# A nanobody against a Budvicia aquatica protein, mutation by mutation

The starting design was a nanobody that sat against helices and adjoining loops of a predicted transcriptional regulator from Budvicia aquatica.

Starting nanobody: DVQLQASGGGSVQAGGSLRLSCVASQNISGIDSLGWYRQVPGSQRERVALILGGRITYAGSVEGRFTISRDNAKNSIYLQMNNLKPEDSAVYYCRAFYGDIYWGQGTQVTVSS

Target: MVRCYLSRMMGERKLKIADVSRATKLPRSTITMLYKETAAQVDFSVVEKLCHYFECHIGDLFEYQRTPSHEQWIREKGRKVTKKLGYWTMHGD

Predicted complex (target, then binder):
Amino acid sequence: MVRCYLSRMMGERKLKIADVSRATKLPRSTITMLYKETAAQVDFSVVEKLCHYFECHIGDLFEYQRTPSHEQWIREKGRKVTKKLGYWTMHGD
Amino acid sequence: DVQLQASGGGSVQAGGSLRLSCVASQNISGIDSLGWYRQVPGSQRERVALILGGRITYAGSVEGRFTISRDNAKNSIYLQMNNLKPEDSAVYYCRAFYGDIYWGQGTQVTVSS
């Protein structure tokens, strides 16, 4: 999964969602979704403003992590495909 | 939209002190990202000190020698530079972030050995 570290970076600096939204002129809803890690997508312009604001690199904000749940889901999907064909079957995602 | 005017540069002997000032054209009490940067000709501009929310950070090369501060009543940001070294010679810029990045014009600091 992709982790977003906005909440940690804000906590380290004693910043609230309202502070970040005001300073970056980004909507509170945008900041809230990144803070809660519920965003499905993010514009590059939003990433750029946050990097300017925090004086950080994009890799300080986001990290791809392999998780047991992600790897288990892919293995289980592969197992379903295999079981139906005796070796492999495909389920649509 | 934020105009910044930096001053206080000059020539000083190694070991000396200078205080840089940066005056903003508008109220800075609502601005939580304020910093000082420096640049030597032919190099990238580098961060020296940053106030961001409740945290102040410094470049390792200046930590313990430089102090950033702000005075909201005077719409001013300061950089107190102590125990100056020749490698501190540069053009110093103040920076604010509010919707976008705003730079002051530079003030030259020259430190003689």

All structures and binding effects here were computed, not measured, and may be mistaken. Numbering runs sequentially along each chain, without an antibody scheme.

Target Y53 lay at the centre, surrounded by binder D32 and S33 from CDR1, L52 from CDR2 and F97 from CDR3. On one flank, CDR2 met target E12 and R13; on the other, CDR3 ran along target R22 to K25. Binder Y37, L50 and R95 gathered around target E55. Each variant was made from the best design so far, the working design, and compared with it.

## CDR3 and the centre of CDR2

The first variant, Y98R in CDR3, was expected to reduce affinity. The tyrosine had rested against target R22, A23 and K25, whereas arginine only grazed A23 and K25. A positive side chain probably suited this already positive patch poorly.

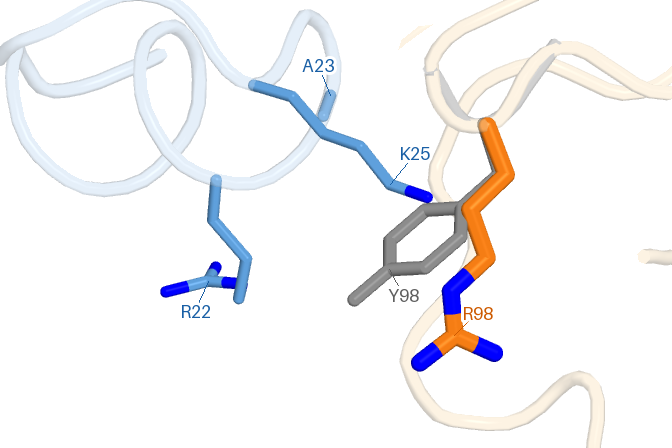
Y98R beside target R22, A23 and K25, with the old side chain gray, the new one orange and target residues blue. These views use one predicted model apiece and draw its polar contacts as dashes; only those that persist from model to model count as bonds in the text.

L52F, in CDR2, was expected to reduce affinity sharply. Leucine had nestled among target R13, L15, Y53 and F54; with phenylalanine, the nanobody could not be placed reliably. The ring may have been too bulky for that space.

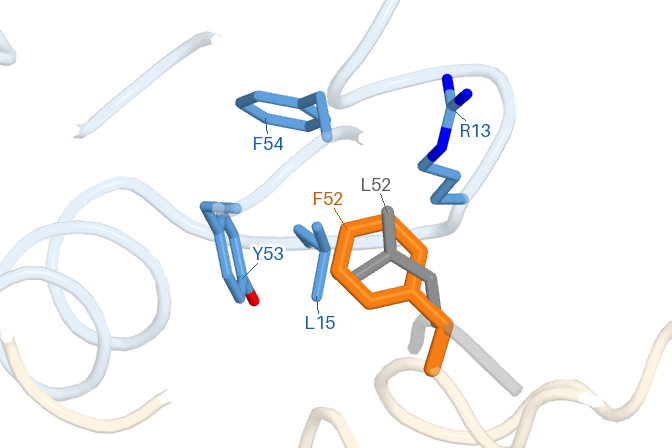
L52F among target R13, L15, Y53 and F54.

A large reduction in affinity was also expected from R95T+G99Y. Binder R95 had formed a salt bridge with target E55 and a hydrogen bond to the backbone of target H52, while the backbone of binder G99 bonded to target A23 and K49. No dependable binding arrangement emerged, and either mutation could have been responsible.

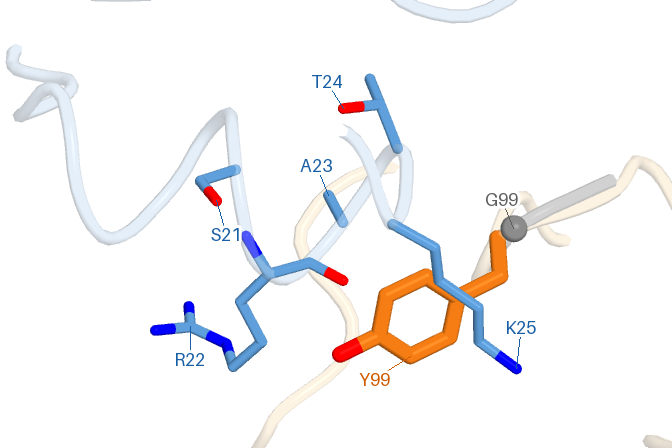
G99Y laid onto the earlier pose, beside target S21 through K25.

I101T was expected to leave affinity about the same. The smaller threonine nearly lost the contact that isoleucine had made with target H52, suggesting that this bit of CDR3 packing mattered little. The working design kept I101.

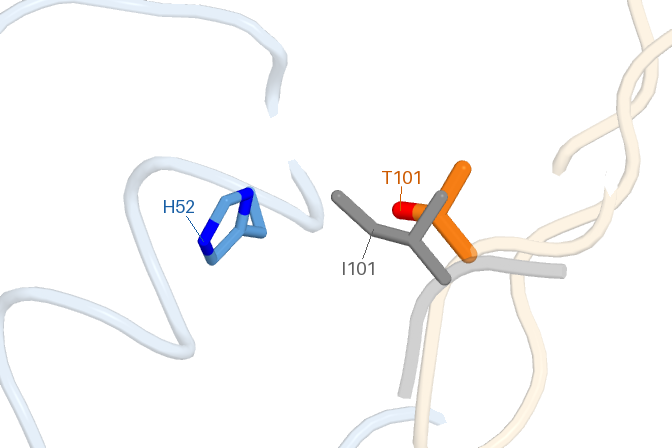
I101T next to target H52.

With R95G+Y98W, expected affinity again hardly moved, and the pair was not adopted. Tryptophan covered target R22, A23 and K25 as tyrosine had, while glycine gave up the arginine's bonds to target H52 and E55. Binder R47 picked up a salt bridge to target E55 and may have compensated, although that bridge also appeared in variants that retained R95.

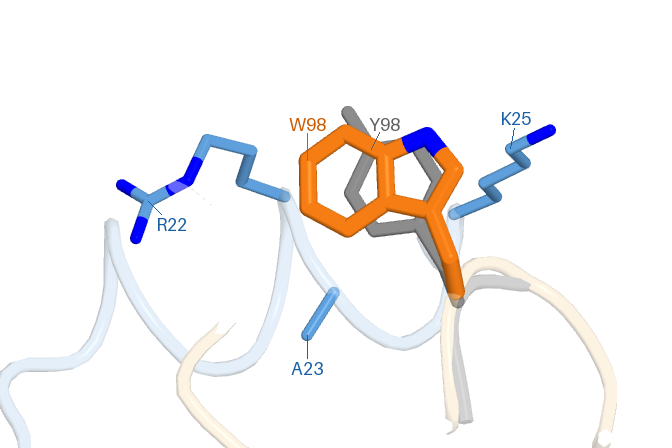
Y98W against target R22, A23 and K25.

## Around target Y53 and R13

S33T+R55L was expected to reduce affinity. In CDR1, threonine traded serine's packing on target Y53 for a hydrogen bond to its backbone. In CDR2, leucine still lay against target R13 and removed a nearby positive charge, but lost the salt bridge to target E12. This variant alone could not separate the two effects.

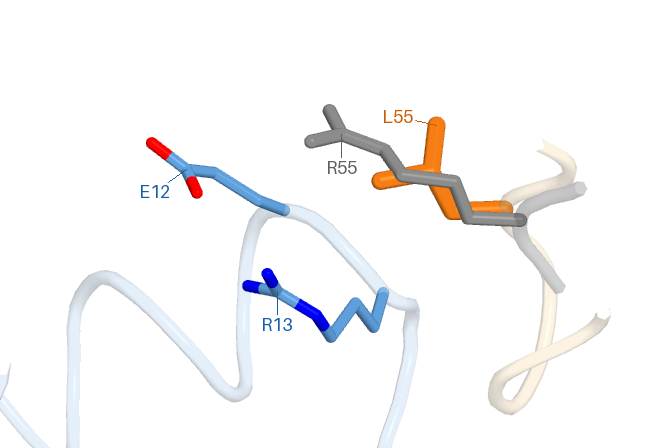
R55L beside target E12 and R13.

For L50W+G54N, too, the expectation was reduced affinity. Tryptophan reached target F54 as well as E55, and asparagine kept the backbone hydrogen bond to target R13 while adding contact with target K14. These extra contacts did not explain the decline.

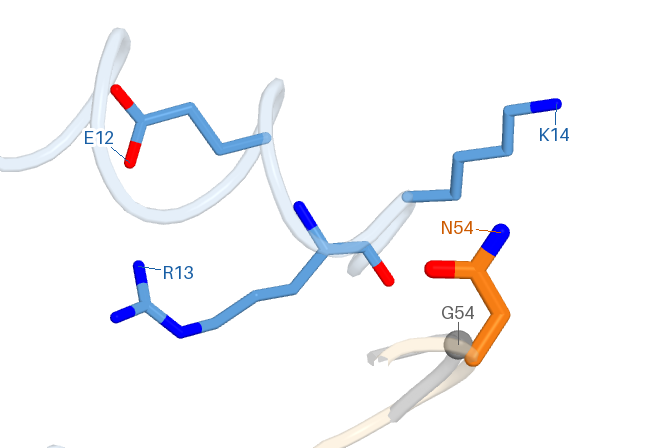
G54N near target E12, R13 and K14.

D32T+Y98Q was expected to enhance affinity, and it became the working design. Threonine gave up the aspartate's salt bridge to target R22, kept a hydrogen bond to target Y53 and leaned against target L15. Glutamine replaced the tyrosine's broad packing with a hydrogen bond to the backbone of target R22. Threonine's methyl group plausibly suited the hydrophobic leucine, and a neutral amide the exposed backbone, but neither mutation was tried alone.

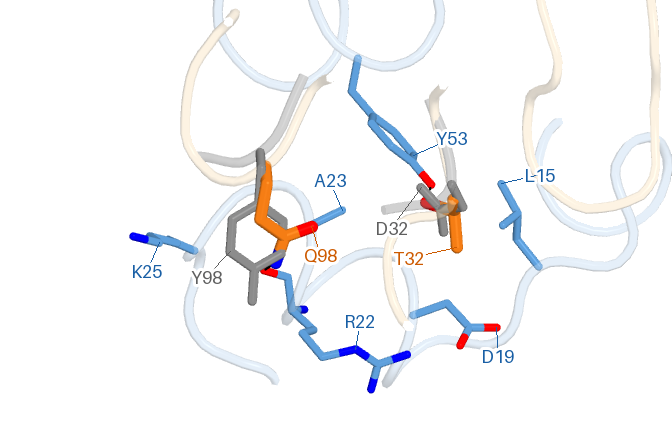
D32T+Y98Q with target L15, R22, A23, K25 and Y53.

On that background, L52I was expected to enhance affinity further and was carried forward. Isoleucine touched target R13, Y53 and F54, just as leucine had. Elsewhere, binder S33 and R95 gained hydrogen bonds to the backbones of target Y53 and H52, respectively, while some packing by binder T32 and F97 was lost. Branching closer to the backbone may have let the loops settle more favorably.

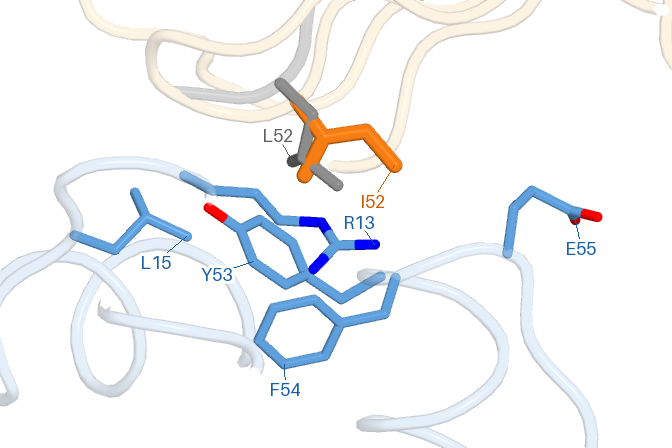
L52I among target R13, L15, Y53, F54 and E55.

At the same position, I52D was expected to reduce affinity greatly. Isoleucine's contacts with target R13, Y53 and F54 gave way to a complex too uncertain to interpret. Burying a charge against aromatic rings was probably costly, even with an arginine nearby. Together with L52F, this pointed to a need for a medium-sized aliphatic side chain.

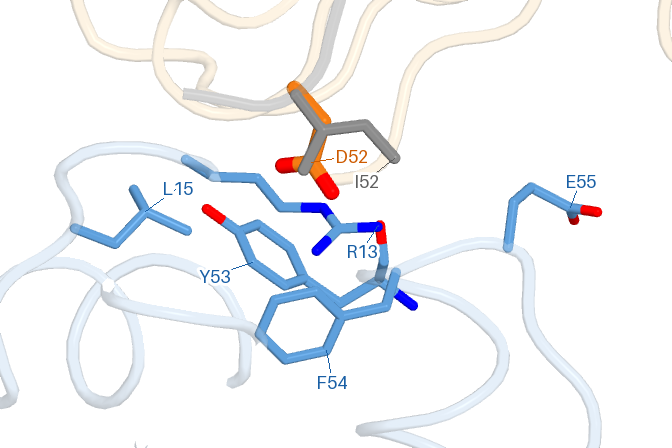
I52D laid onto the earlier pose, among target R13, L15, Y53, F54 and E55.

S33T, now on its own, was expected to reduce affinity. Both serine and threonine lay against target Y53 and hydrogen-bonded to its backbone, so the contacts offered no clear reason. Perhaps the added methyl group was awkward so close to the target.

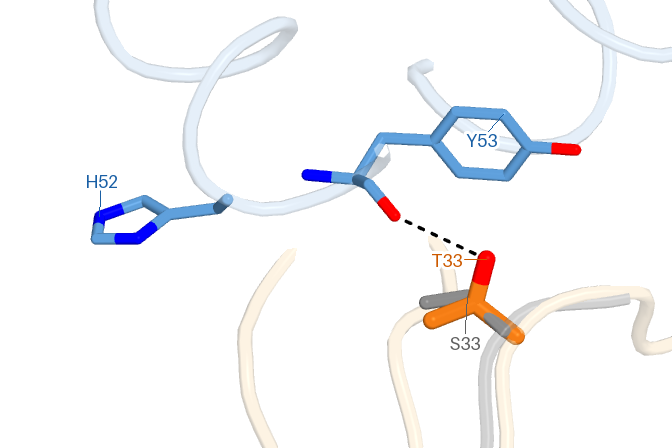
S33T beside target H52 and Y53.

## CDR2 and the charged residues it faced

L50N+R55K was expected to enhance affinity, and both mutations entered the working design. Leucine had merely touched target E55, whereas asparagine also hydrogen-bonded to it, plausibly making a better partner for a carboxylate. Lysine preserved the arginine's salt bridge to target E12 and stayed against the like-charged target R13. The new bond was an attractive explanation, but the gain belonged to the pair.

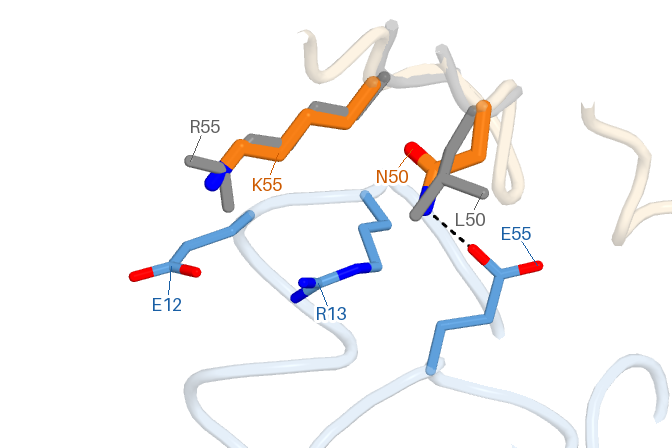
L50N+R55K with target E12, R13 and E55.

Reduced affinity was expected for G53F+K55P. Where glycine had only brushed the target, phenylalanine spread over target R13, K14, L15 and D19. Proline, however, lost the salt bridge to target E12, and the intervening binder G54 lost its backbone hydrogen bond to target R13. Replacing a flexible glycine and adding a rigid proline may have distorted the loop.

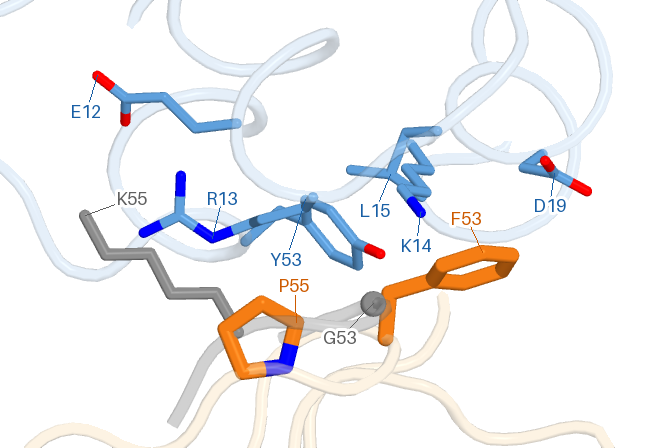
G53F+K55P near target E12, R13, K14, L15 and D19.

K55L+Q98D brought no appreciable change in expected affinity and was set aside. Leucine remained against target R13 without the salt bridge to target E12. Over in CDR3, aspartate exchanged the hydrogen bond to target R22 for a salt bridge with target K25. A loss and a gain may have cancelled, or both may have been small.

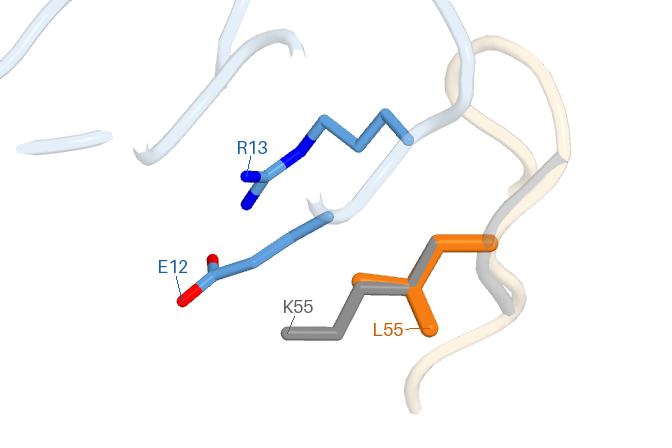
K55L beside target E12 and R13.

## The face formed by target H52 and Y53

F97G was expected to reduce affinity severely. The CDR3 phenylalanine had lain across target T24, H52 and Y53, and without it no reliable placement was found. The ring seemed to act as an anchor.

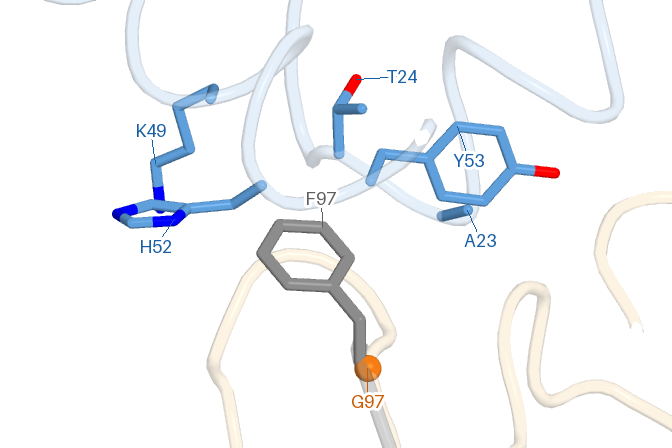
F97G laid onto the earlier pose, near target T24, H52 and Y53.

F97H likewise carried a large expected reduction in affinity. Histidine still met target H52 and Y53 but no longer reached target T24, and binder T32 and S33 each lost some of their hold on target Y53. A smaller, more polar ring apparently could not stand in for phenylalanine, even though binder D100 gained a salt bridge to target K25.

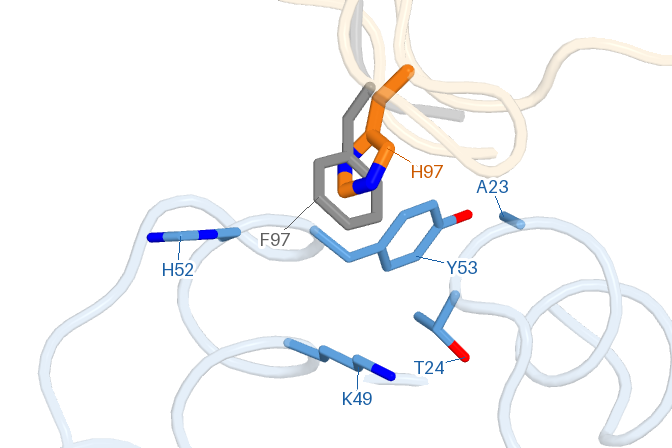
F97H near target T24, H52 and Y53.

The pair S33D+F97I was expected to reduce affinity steeply. Both original residues had pressed against target Y53, and the variant gave no trustworthy structure. Losing the ring fitted the other results at binder position 97, although a carboxylate beside the target backbone could also have contributed.

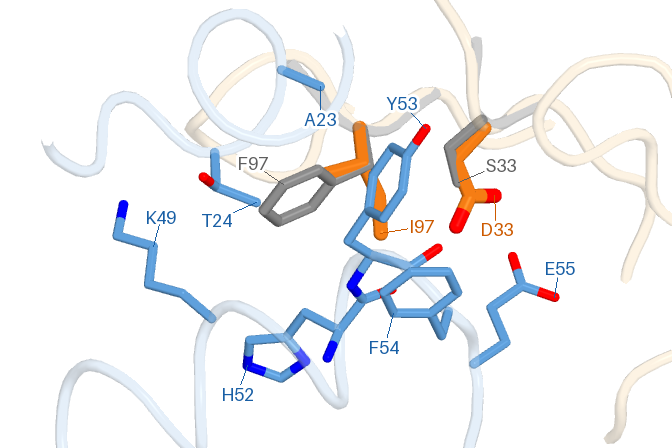
S33D+F97I laid onto the earlier pose, near target T24, H52, Y53, F54 and E55.

S33G was expected to make little difference to affinity, so serine stayed. Glycine lost the hydrogen bond to the backbone of target Y53 and most of its contact there, while binder F97 regained contact with target A23. Set beside S33T, this suggested that smallness mattered more than the bond.

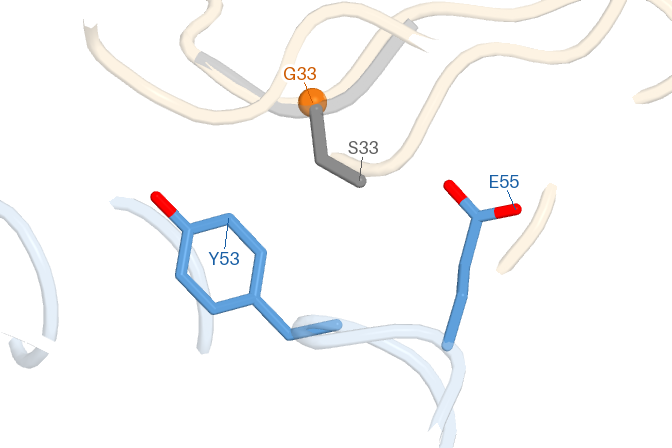
S33G beside target Y53 and E55.

S33T+I101E was expected to reduce affinity. Threonine kept serine's contacts with target Y53 and also touched target E55, while glutamate largely lost isoleucine's contact with target H52. Since S33T alone had been unfavorable earlier, the decline could not be pinned on the glutamate.

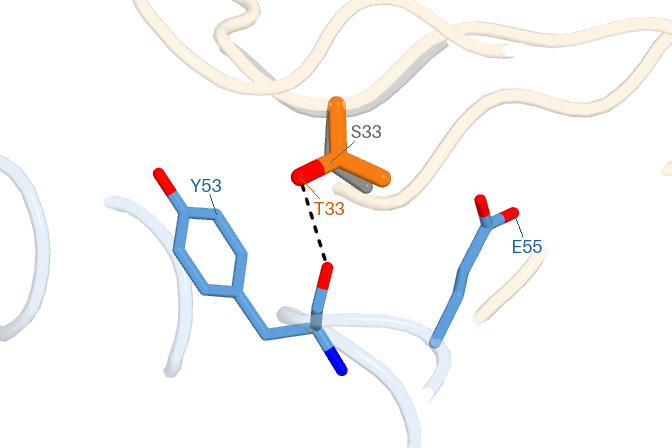
S33T beside target Y53 and E55.

## The whole interface

The best design overall carried D32T+L50N+L52I+R55K+Y98Q. Its interface was modelled with confidence, and together these mutations were expected to enhance affinity greatly over the start.

Final nanobody: DVQLQASGGGSVQAGGSLRLSCVASQNISGITSLGWYRQVPGSQRERVANIIGGKITYAGSVEGRFTISRDNAKNSIYLQMNNLKPEDSAVYYCRAFQGDIYWGQGTQVTVSS

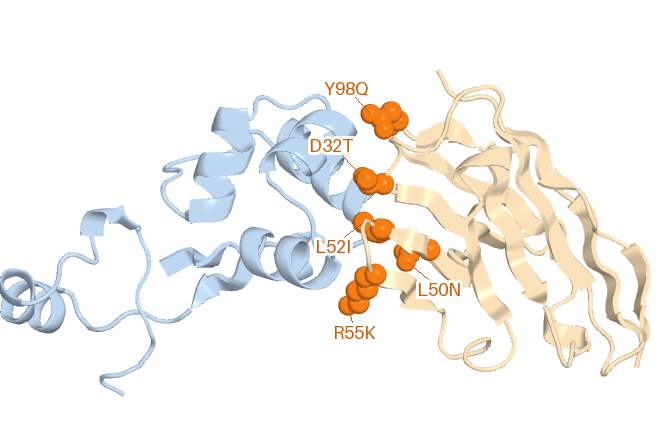
The final complex, with the target pale blue, the binder pale orange and the side chains that differ from the start as orange spheres.

Above all, the predictions favored hydrophobic anchors around target Y53: phenylalanine at binder position 97 and a medium aliphatic residue, preferably isoleucine, at 52. Every variant that replaced F97, or put an aromatic ring or an acid at 52, fared far worse. Binder position 33 did best when small, with serine or glycine preferred to threonine.

Around that core, the predictions favored mostly polar partners, found in pairs: threonine at binder position 32 with glutamine at 98, and asparagine at 50 with lysine at 55, the latter pair facing target E55 and E12. The best design also retained binder G54 and G99 and their backbone hydrogen bonds, while binder R95 and I101 appeared more replaceable. The predictions argued against arginine at binder position 98, beside the target's positive patch, and against enlarging CDR2 side chains merely to add contacts.